A nanobody against a DUF2922 domain protein from Vagococcus

What is the target here? It is a DUF2922 domain-containing protein from Vagococcus, 70 residues long in the form used, and possibly only one domain of the full protein. Target sequence: MKLLKMYFFNEDGQPTSIIPRIEHKNLTAEQVRLFMEQLIELELFYHKGQQKFATIDKAKYVDTKVTHLF

What is the binder? It is a nanobody, a single antibody domain of 120 residues, whose three loops (CDR1, CDR2 and CDR3) do most of the reaching. Residues are counted straight along the chain, not by an antibody numbering scheme. Starting design: QVQLQESGGGSVQAGGSLRLSCVASGSIFIPDFMDWYRQAPGKQRELVAGITSRGNALYGDFVKGRFTISRDNAKNTVYLQMDSLKPEDTAVYYCAAYVVRDGDITGGYWGHGTQVTVSS

Predicted starting complex, target first:
């Protein structure tokens, strides 16, 4: 399963992240950055009274394989 | 199930205007943000504009003030006013809807797309 993972820093400079539940394939780095800027501008994500997403760090696609042993 | 329906596409000469609409329907549903994307033949899909349920808007750099996104929450409708259209704006335009819940983003509700053709 290939997922987009977006990484930010909160207002205190601590790392945060989110995996949006969207099935976009082949988004460019520019499109992903603009999407992350939109999330910051929305100000809909709070944790303990502060913005969870205050500045952009990085983004990547994460491909995960699960092998069931039993 | 949630449905998105785009309308307002068509053919126009360069310098002209079009207004796209996207209506969200289905269960009781108010997306936290709705976006317009476009895809021209042979190109990747790109973000045109996005707007939150509270009216905060963002635009792709190529828009350069030519497009305006707006939203009517009572109608669950988002609009894209496109002015000063150029041939390079020719593409299929898609709307997308996203919901934020408990720090998660749930989305990927897409319309079928509406064709915009700008001739010189």
């Amino acid at each position: 399963m290939k997922l987009l993972k977006m990484y930010f820093f909160n207002e205190d400079g601590q790392p945060t992240s989110i995996i949006p539940r969207i099935e976009h394939k082949n988004l460019t780095a520019e499109q992903v950055r603009l999407f992350m800027e939109q999330l910051i501008e929305l100000e809909l994500f709070y944790h303990k009274g502060q913005q969870k997403f205050a500045t952009i760090d990085k983004a990547k696609y994460v491909d995960t394989k699960v092998t069931h042993l039993f | 199930q949630v449905q998105l329906q785009e309308s307002g596409g068509g053919s126009v000469q360069a310098g002209g205007s079009l207004r796209l609409s996207c209506v969200a329907s289905g269960s009781i549903f108010i997306p936290d943000f709705m976006d317009w994307y476009r895809q021209a033949p042979g190109k990747q899909r790109e973000l045109v504009a996005g707007i939150t349920s509270r009216g905060n808007a963002l635009y792709g750099d190529f828009v350069k003030g030519r497009f305006t996104i707006s939203r009517d929450n009572a109608k669950n409708t988002v609009y894209l006013q496109m002015d000063s259209l150029k041939p390079e704006d020719t593409a299929v335009y898609y709307c997308a809807a996203y919901v934020v819940r408990d720090g998660d983003i749930t989305g990927g509700y897409w319309g079928h797309g509406t064709q915009v053709t700008v001739s010189s």

Where does it sit? On the target, a helix offers greasy residues (L34, F35, L39, L42) beside polar Q38 and acidic E37 and E41. Next to it lie the loop around I22, E23 and H24, and the stretch L44 and F45. In the starting model, the binder's F33 covers F35, Q38, L39 and L42, its V100 meets L44 and F45, and its I105 reaches I18, P20 and L39. Everything here, structures and outcomes alike, is computed, not measured: the verdicts are predictions of binding taken from a model's own score for the interface. Each round tests a replacement on the best design so far, and only a design predicted to be better takes its place.

So if I introduce D32E/R54M/V100Y/G107M, one replacement in CDR1, one in CDR2 and two in CDR3, does binding go down?
Result: Yes, it is predicted to drop, and the best design so far stays as it was. Before the change, the binder's V100 rests on the target's L44 and F45, and G107 shares a backbone hydrogen bond with R21. D32 only grazes L44, and R54 has no lasting contact. The model can't place the new version reliably, so its contacts can't be read. Bulk added at V100 and G107 may be hard to fit, but four changes came together and none can be blamed alone.

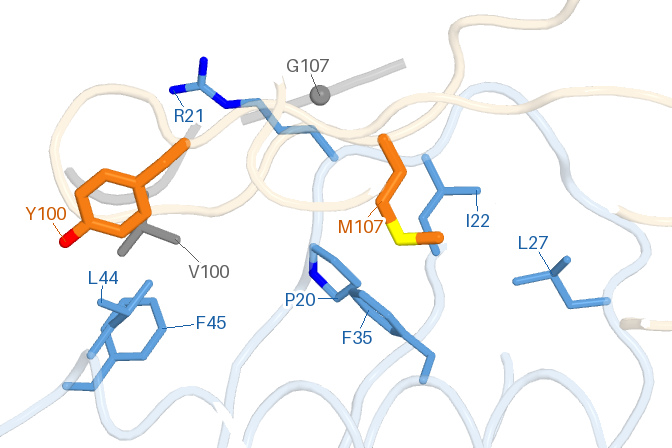
Close-up of G107M and V100Y near the target's R21, I22, L44 and F45, with the old side chains gray, the new ones orange and the target's residues blue. Here and below, any dashes link polar atoms that lie close in one sampled model; the text follows the consensus of the predictions, so the two can differ.

Is I105L, in CDR3, expected to increase the affinity of the binder for the target?
Result: No; no change is expected, and the replacement isn't carried forward. The binder's I105 sits against the target's I18, P20 and L39, and its backbone pairs with that of R21. The leucine version has no dependable placement, so its own contacts stay unknown. A likely reason for the tie is that isoleucine and leucine are equally greasy and the same size.

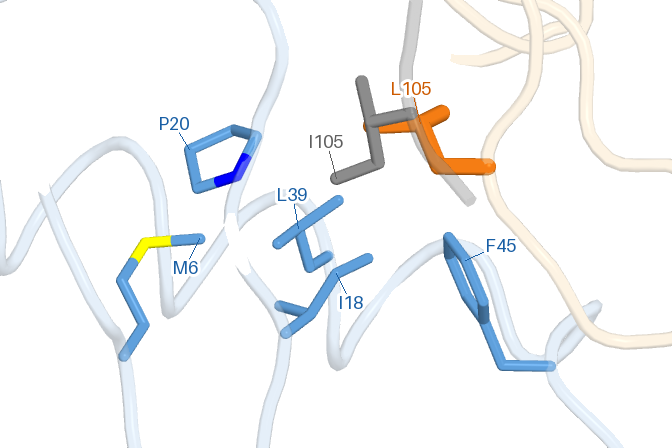
Close-up of I105L with the target's I18, P20, L39 and F45.

Choose one label for F33S, in CDR1: beneficial, detrimental, or neutral.
Result: Detrimental, by prediction, so F33 stays. This phenylalanine lies over the target's F35, Q38, L39 and L42, at the greasy heart of the site. With serine there, the model no longer commits to one arrangement. Serine is small and polar, so it probably can't replace the nonpolar surface that the ring supplied.

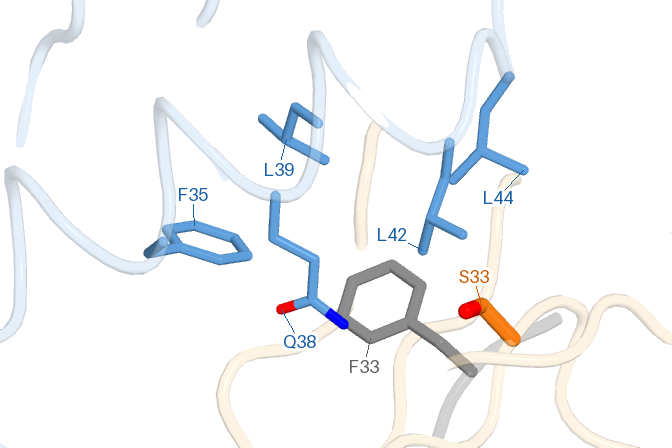
Close-up of F33S with the target's F35, Q38, L39 and L42.

So if I introduce R54G, in CDR2, does binding go down?
Result: Yes, a drop is predicted, and the best design so far is unchanged. This one is harder to explain. In the current model the binder's R54 has no steady contact with the target, and the glycine version isn't placed well enough to compare. The contacts don't account for the loss; they only warn that a residue which looks idle may still matter.

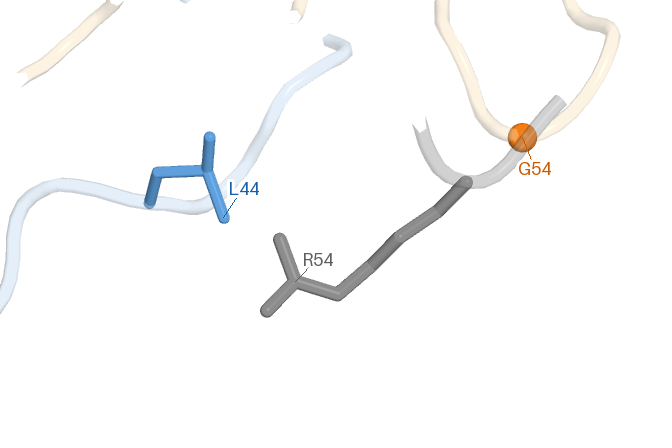
Close-up of R54G with the target's L44.

Is R54D/A57T/V99N/G108A, two replacements in CDR2 and two in CDR3, expected to increase the affinity of the binder for the target?
Result: No; a decrease is expected, and none of the four is kept. Beforehand, R54, A57 and V99 make no steady contact with the target, and G108 only brushes I22. The new arrangement is too uncertain to interpret. One plausible factor is R54D, which puts a negative charge on a binder that faces the acidic E37 and E41, but the round doesn't separate it from its companions.

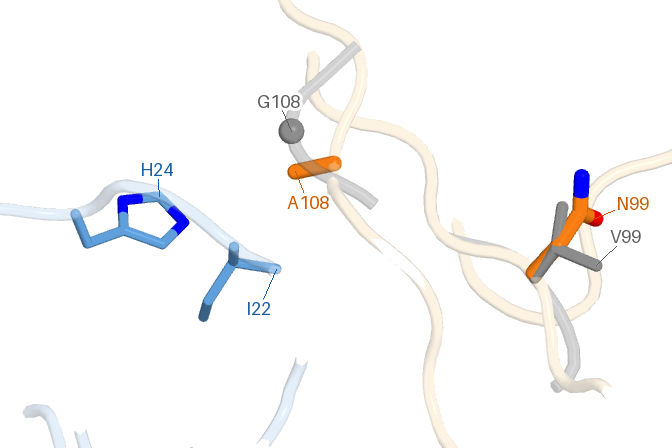
Close-up of G108A and V99N near the target's I22 and H24, with the variant laid onto the earlier design's pose.

Choose one label for T52F, in CDR2: beneficial, detrimental, or neutral.
Result: Detrimental, as modelled, and T52 remains. The binder's threonine touches the target's L42, so a larger greasy residue might seem a natural improvement. Yet the model finds no settled position for the phenylalanine version. The ring is perhaps too big for the space beside L42, though without a reliable placement that is only an inference.

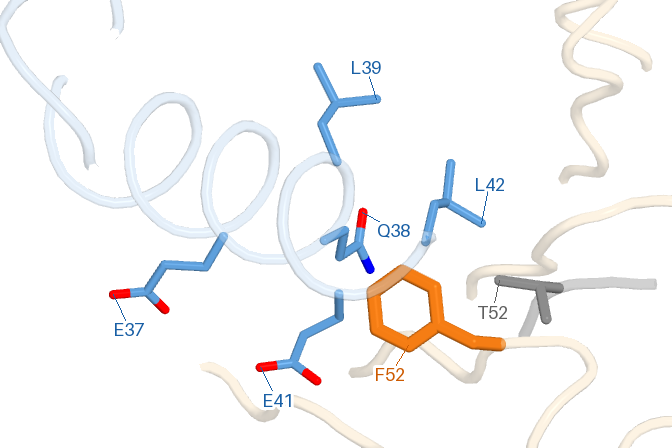
Close-up of T52F with the target's Q38, E41 and L42.

So if I introduce L58E, also in CDR2, does binding go down?
Result: Yes, the prediction is a drop, and L58 is retained. The leucine rests against the target's E37 and Q38. The glutamate version has no trustworthy placement, but the charge argument is simple: a negative side chain put next to negative E37 would be expected to repel it, and the greasy contact is given up as well.

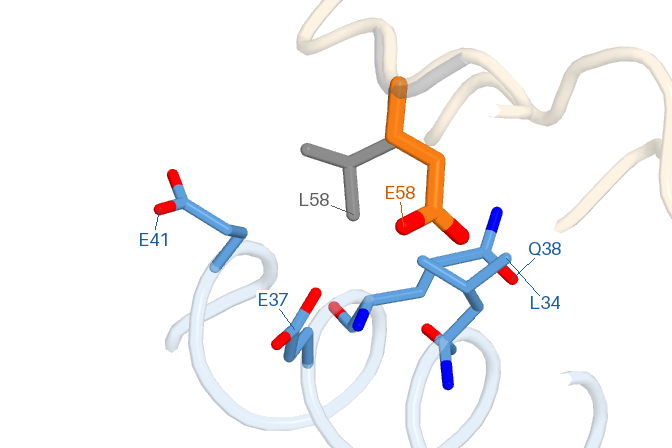
Close-up of L58E with the target's L34, E37, Q38 and E41, with the variant laid onto the earlier design's pose.

Is G108P, in CDR3, expected to increase the affinity of the binder for the target?
Result: No; no change is expected, and the best design so far keeps its glycine. G108 just grazes the target's I22. The proline instead rests on H24, and this time the model does place it. The new contact seems to bring no net gain, and nothing in the contacts shows what offsets it.

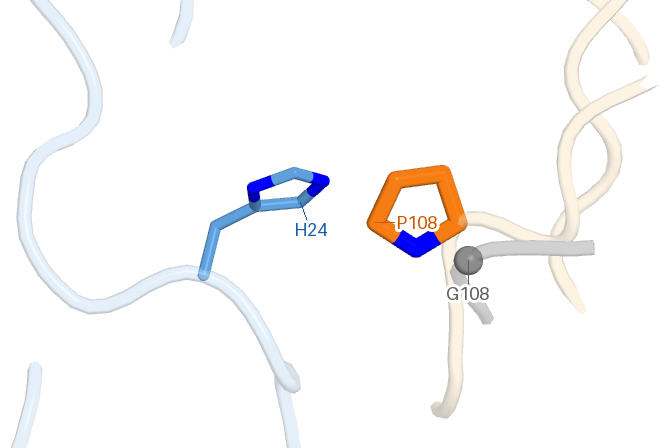
Close-up of G108P with the target's H24, with the old binder laid onto the new pose.

Choose one label for D32N/F33D/Y98Q/G107M, two replacements in CDR1 and two in CDR3: beneficial, detrimental, or neutral.
Result: Detrimental, by prediction, so all four are dropped. Before the change, F33 covers F35, Q38, L39 and L42 on the target, Y98 rests on I22, G107 pairs by backbone with R21, and D32 grazes L44. Afterwards no clear arrangement emerges. F33D would put a charge among greasy residues, which probably hurts, but the round can't divide the loss among its four parts.

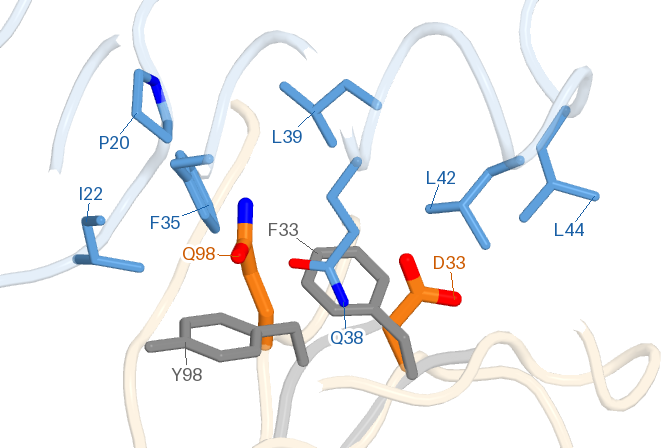
Close-up of F33D and Y98Q near the target's I22, F35, L39 and L42, with the variant laid onto the earlier design's pose.

So if I introduce R54P/N56R/Y98F/V100R, two replacements in CDR2 and two in CDR3, does binding go down?
Result: Yes, it is predicted to fall, and the best design so far stands. V100 had been resting on the target's L44 and F45, and Y98 on I22, while N56 only brushed E41 and R54 touched nothing steadily. The new version can't be placed with assurance. A charged arginine at V100 suits greasy L44 and F45 poorly, which may contribute, but the four effects remain tangled.

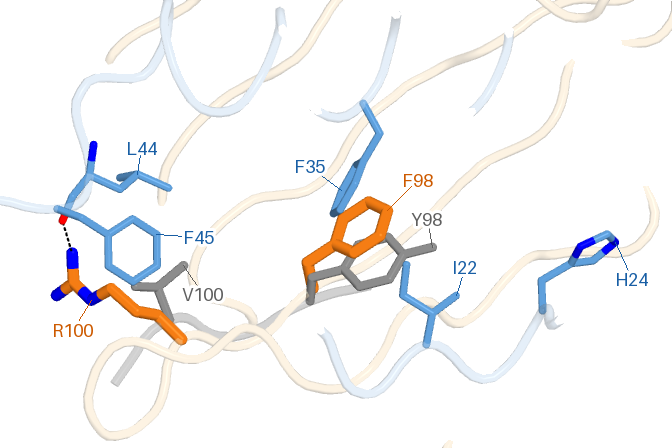
Close-up of V100R and Y98F with the target's I22, H24, L44 and F45.

Is D32P, in CDR1, expected to increase the affinity of the binder for the target?
Result: Yes, an increase is expected, and this becomes the best design so far. The binder's D32 merely grazed the target's L44; P32 now rests firmly on it. The whole pose shifts too. D35 moves its hydrogen bond from Q38 to H24, and the Y37 side chain gains one to the backbone of E23, while F33 loses Q38 and L47 loses L34. A reasonable inference is that an uncharged, nonpolar residue suits L44 better than aspartate does.

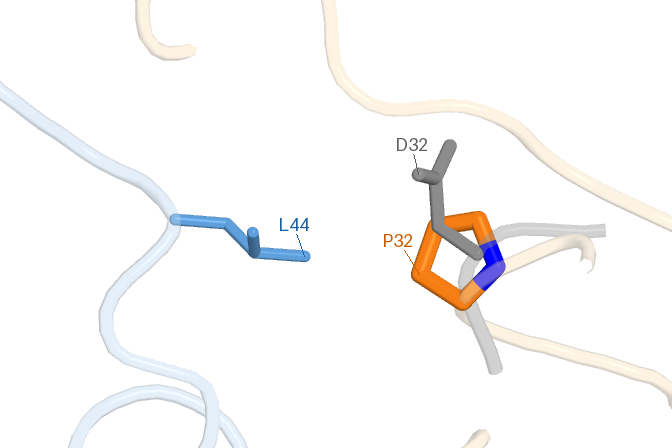
Close-up of D32P with the target's L44.

Choose one label for D35E, in CDR1: beneficial, detrimental, or neutral.
Result: Neutral, as predicted, so the design with D35 is kept. The aspartate has a hydrogen bond to the target's H24. The glutamate keeps that bond and also rests against H24, while the binder's L47 loses its own contact there. The even outcome fits the chemistry, since both residues carry the same charge and differ only in length.

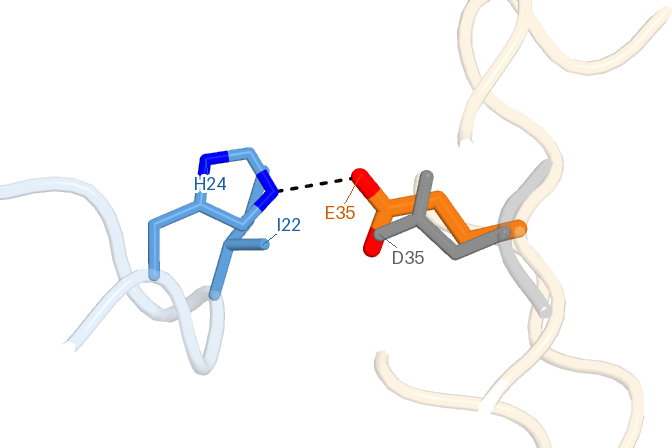
Close-up of D35E with the target's I22 and H24.

So if I introduce Y59I, at the end of CDR2, does binding go down?
Result: Yes, the model predicts a drop, and Y59 stays. Through its backbone, Y59 makes a hydrogen bond to the target's Q31. With isoleucine that bond is gone, and only a faint touch on L34 takes its place. The lost bond probably explains at least part of the decline.

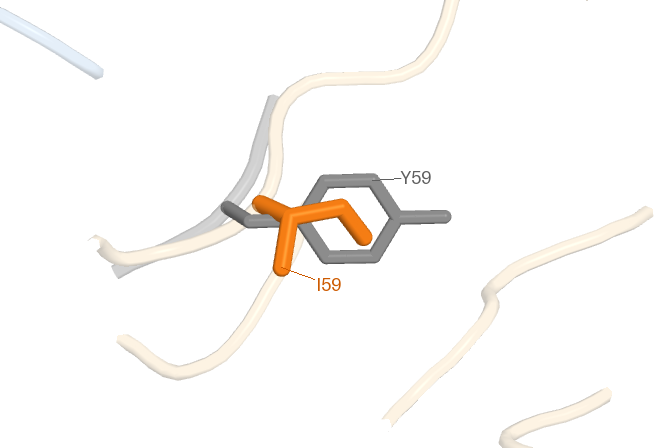
Close-up of Y59I, with the old binder laid onto the new pose and no target residue near enough to be drawn.

Is F33T/D35E/T52D/A57P, two replacements in CDR1 and two in CDR2, expected to increase the affinity of the binder for the target?
Result: No; a large decrease is expected, and nothing is carried forward. The binder had F33 on the target's F35, L39 and L42, D35 bonded to H24, T52 on Q38 and L42, and a backbone hydrogen bond from A57 to Q38. None of these can be confirmed in the new version. D35E alone looked harmless, so the damage more likely comes from the others or from the combination. Swapping a ring for small, polar threonine is one suspect.

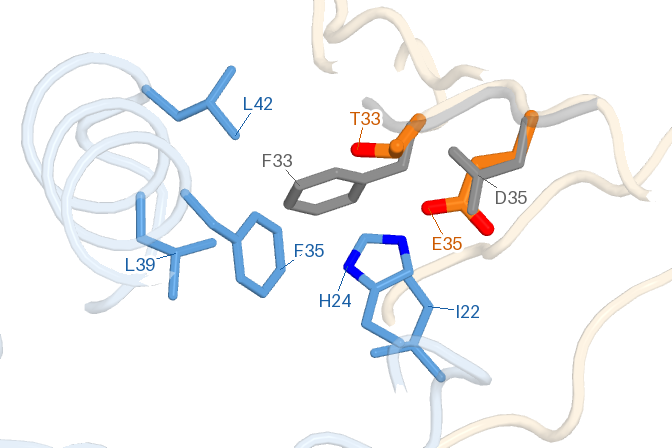
Close-up of F33T and D35E near the target's H24, F35, L39 and L42, with the variant laid onto the earlier design's pose.

Choose one label for N56R, in CDR2: beneficial, detrimental, or neutral.
Result: Beneficial, and by a wide predicted margin, so it becomes the best design so far. N56 touched the target's Q38 and had a hydrogen bond to E41. R56 forms salt bridges with both E37 and E41, and its backbone bonds to Q38. Some contacts go, among them A57's backbone bond to Q38 and G103's to K52. The likely reason for the gain is charge: a positive side chain now faces two negative ones. The same replacement sat in a losing group earlier, so its company and the pose may matter.

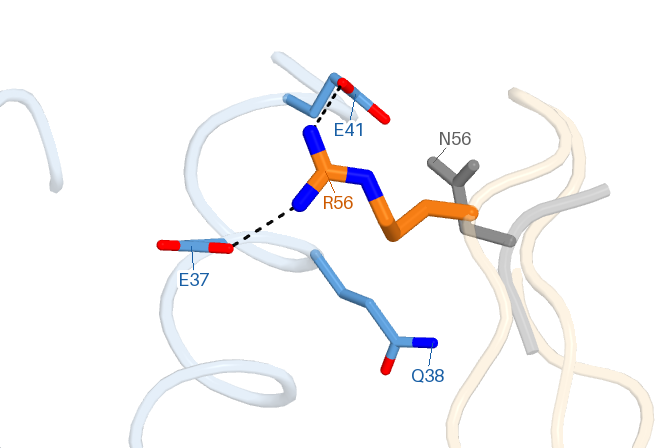
Close-up of N56R with the target's E37, Q38 and E41.

So if I introduce P31I/T52I/A57Q/V99L, one replacement in CDR1, two in CDR2 and one in CDR3, does binding go down?
Result: No, it is predicted to go up, and the four together make the new best design so far. I52 touches the target's Q38, E41 and L42, where T52 reached only Q38 and L42. Position 57 still just grazes Q38, and positions 31 and 99 have no steady contact before or after. Nearby, Y37 gains a hydrogen bond to H24 as D35 loses its own. The greasier residue at 52 may help beside L42, but the credit can't be assigned to any one of the four.

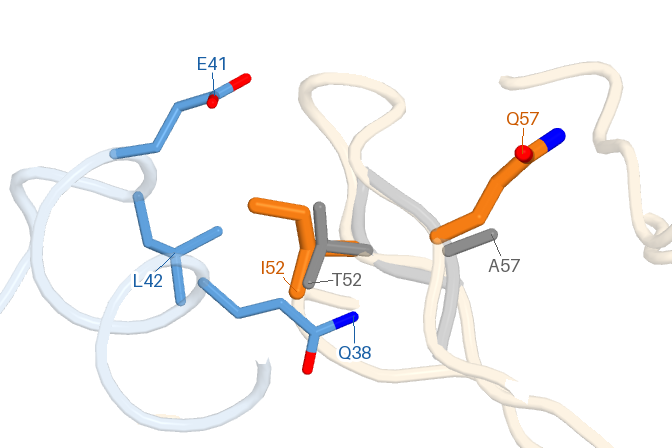
Close-up of T52I and A57Q with the target's Q38, E41 and L42.

Is F29S, in CDR1, expected to increase the affinity of the binder for the target?
Result: No; no change is expected, and F29 is kept. Neither the phenylalanine nor the serine has a steady contact with the target, which fits the even outcome. Elsewhere the shifts are small: the binder's D61 picks up a contact with T28, and F33 gives up one with F45.

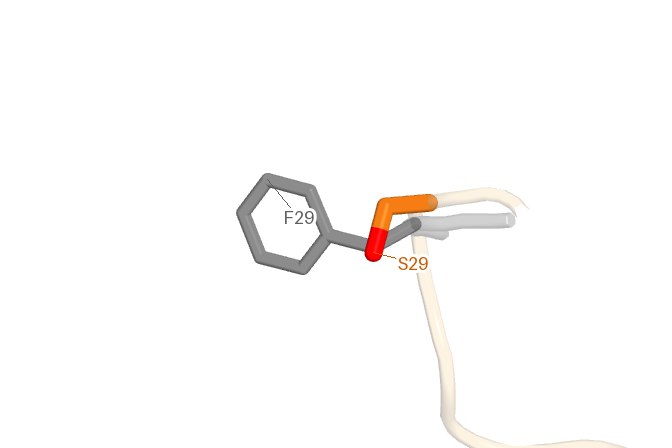
Close-up of F29S, with no target residue near enough to be drawn.

Choose one label for R54L, in CDR2: beneficial, detrimental, or neutral.
Result: Detrimental, by prediction, so R54 stays. In this pose the arginine does touch the target, lying against E41 and L42. Leucine keeps E41 but loses L42. It also lacks the positive charge that would be expected to suit acidic E41, a likely part of the loss.

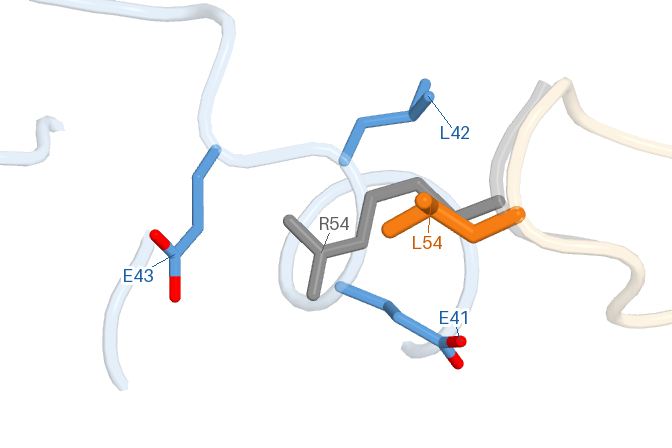
Close-up of R54L with the target's E41, L42 and E43.

Which design comes out ahead overall? It is the one carrying P31I, D32P, T52I, N56R, A57Q and V99L, predicted to bind far better than the start. Final design: QVQLQESGGGSVQAGGSLRLSCVASGSIFIIPFMDWYRQAPGKQRELVAGIISRGRQLYGDFVKGRFTISRDNAKNTVYLQMDSLKPEDTAVYYCAAYLVRDGDITGGYWGHGTQVTVSS

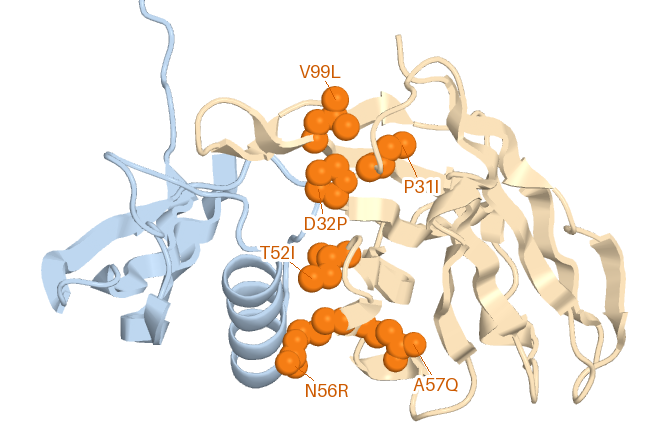
The whole final complex, with the target pale blue, the binder pale orange and the side chains that differ from the start shown as orange spheres.

So what does this target want from a binder? The predictions favor a greasy core ringed by well-placed charge. At 33, keep the aromatic phenylalanine over I22, L39, L42 and F45: serine alone was predicted to be worse, and the groups containing aspartate or threonine lost too. At 32, proline beside L42 and L44 is favored over aspartate. At 56, arginine is the clearest single gain, because it can pair with E37 and E41. Arginine at 54 also looks worth keeping, since glycine and leucine each lowered the prediction on their own.

At 52, a mid-sized greasy residue such as isoleucine is a fair choice, though it was tested only in company, and phenylalanine there was predicted to hurt. Keep leucine at 58 and tyrosine at 59. At 105, isoleucine and leucine look interchangeable, as do aspartate and glutamate at 35. V100, Y98 and G107 are best left alone, with the caution that they were changed only within groups. Above all, the predictions advise against putting negative charge near E37 and E41, or small polar residues where the site is greasy.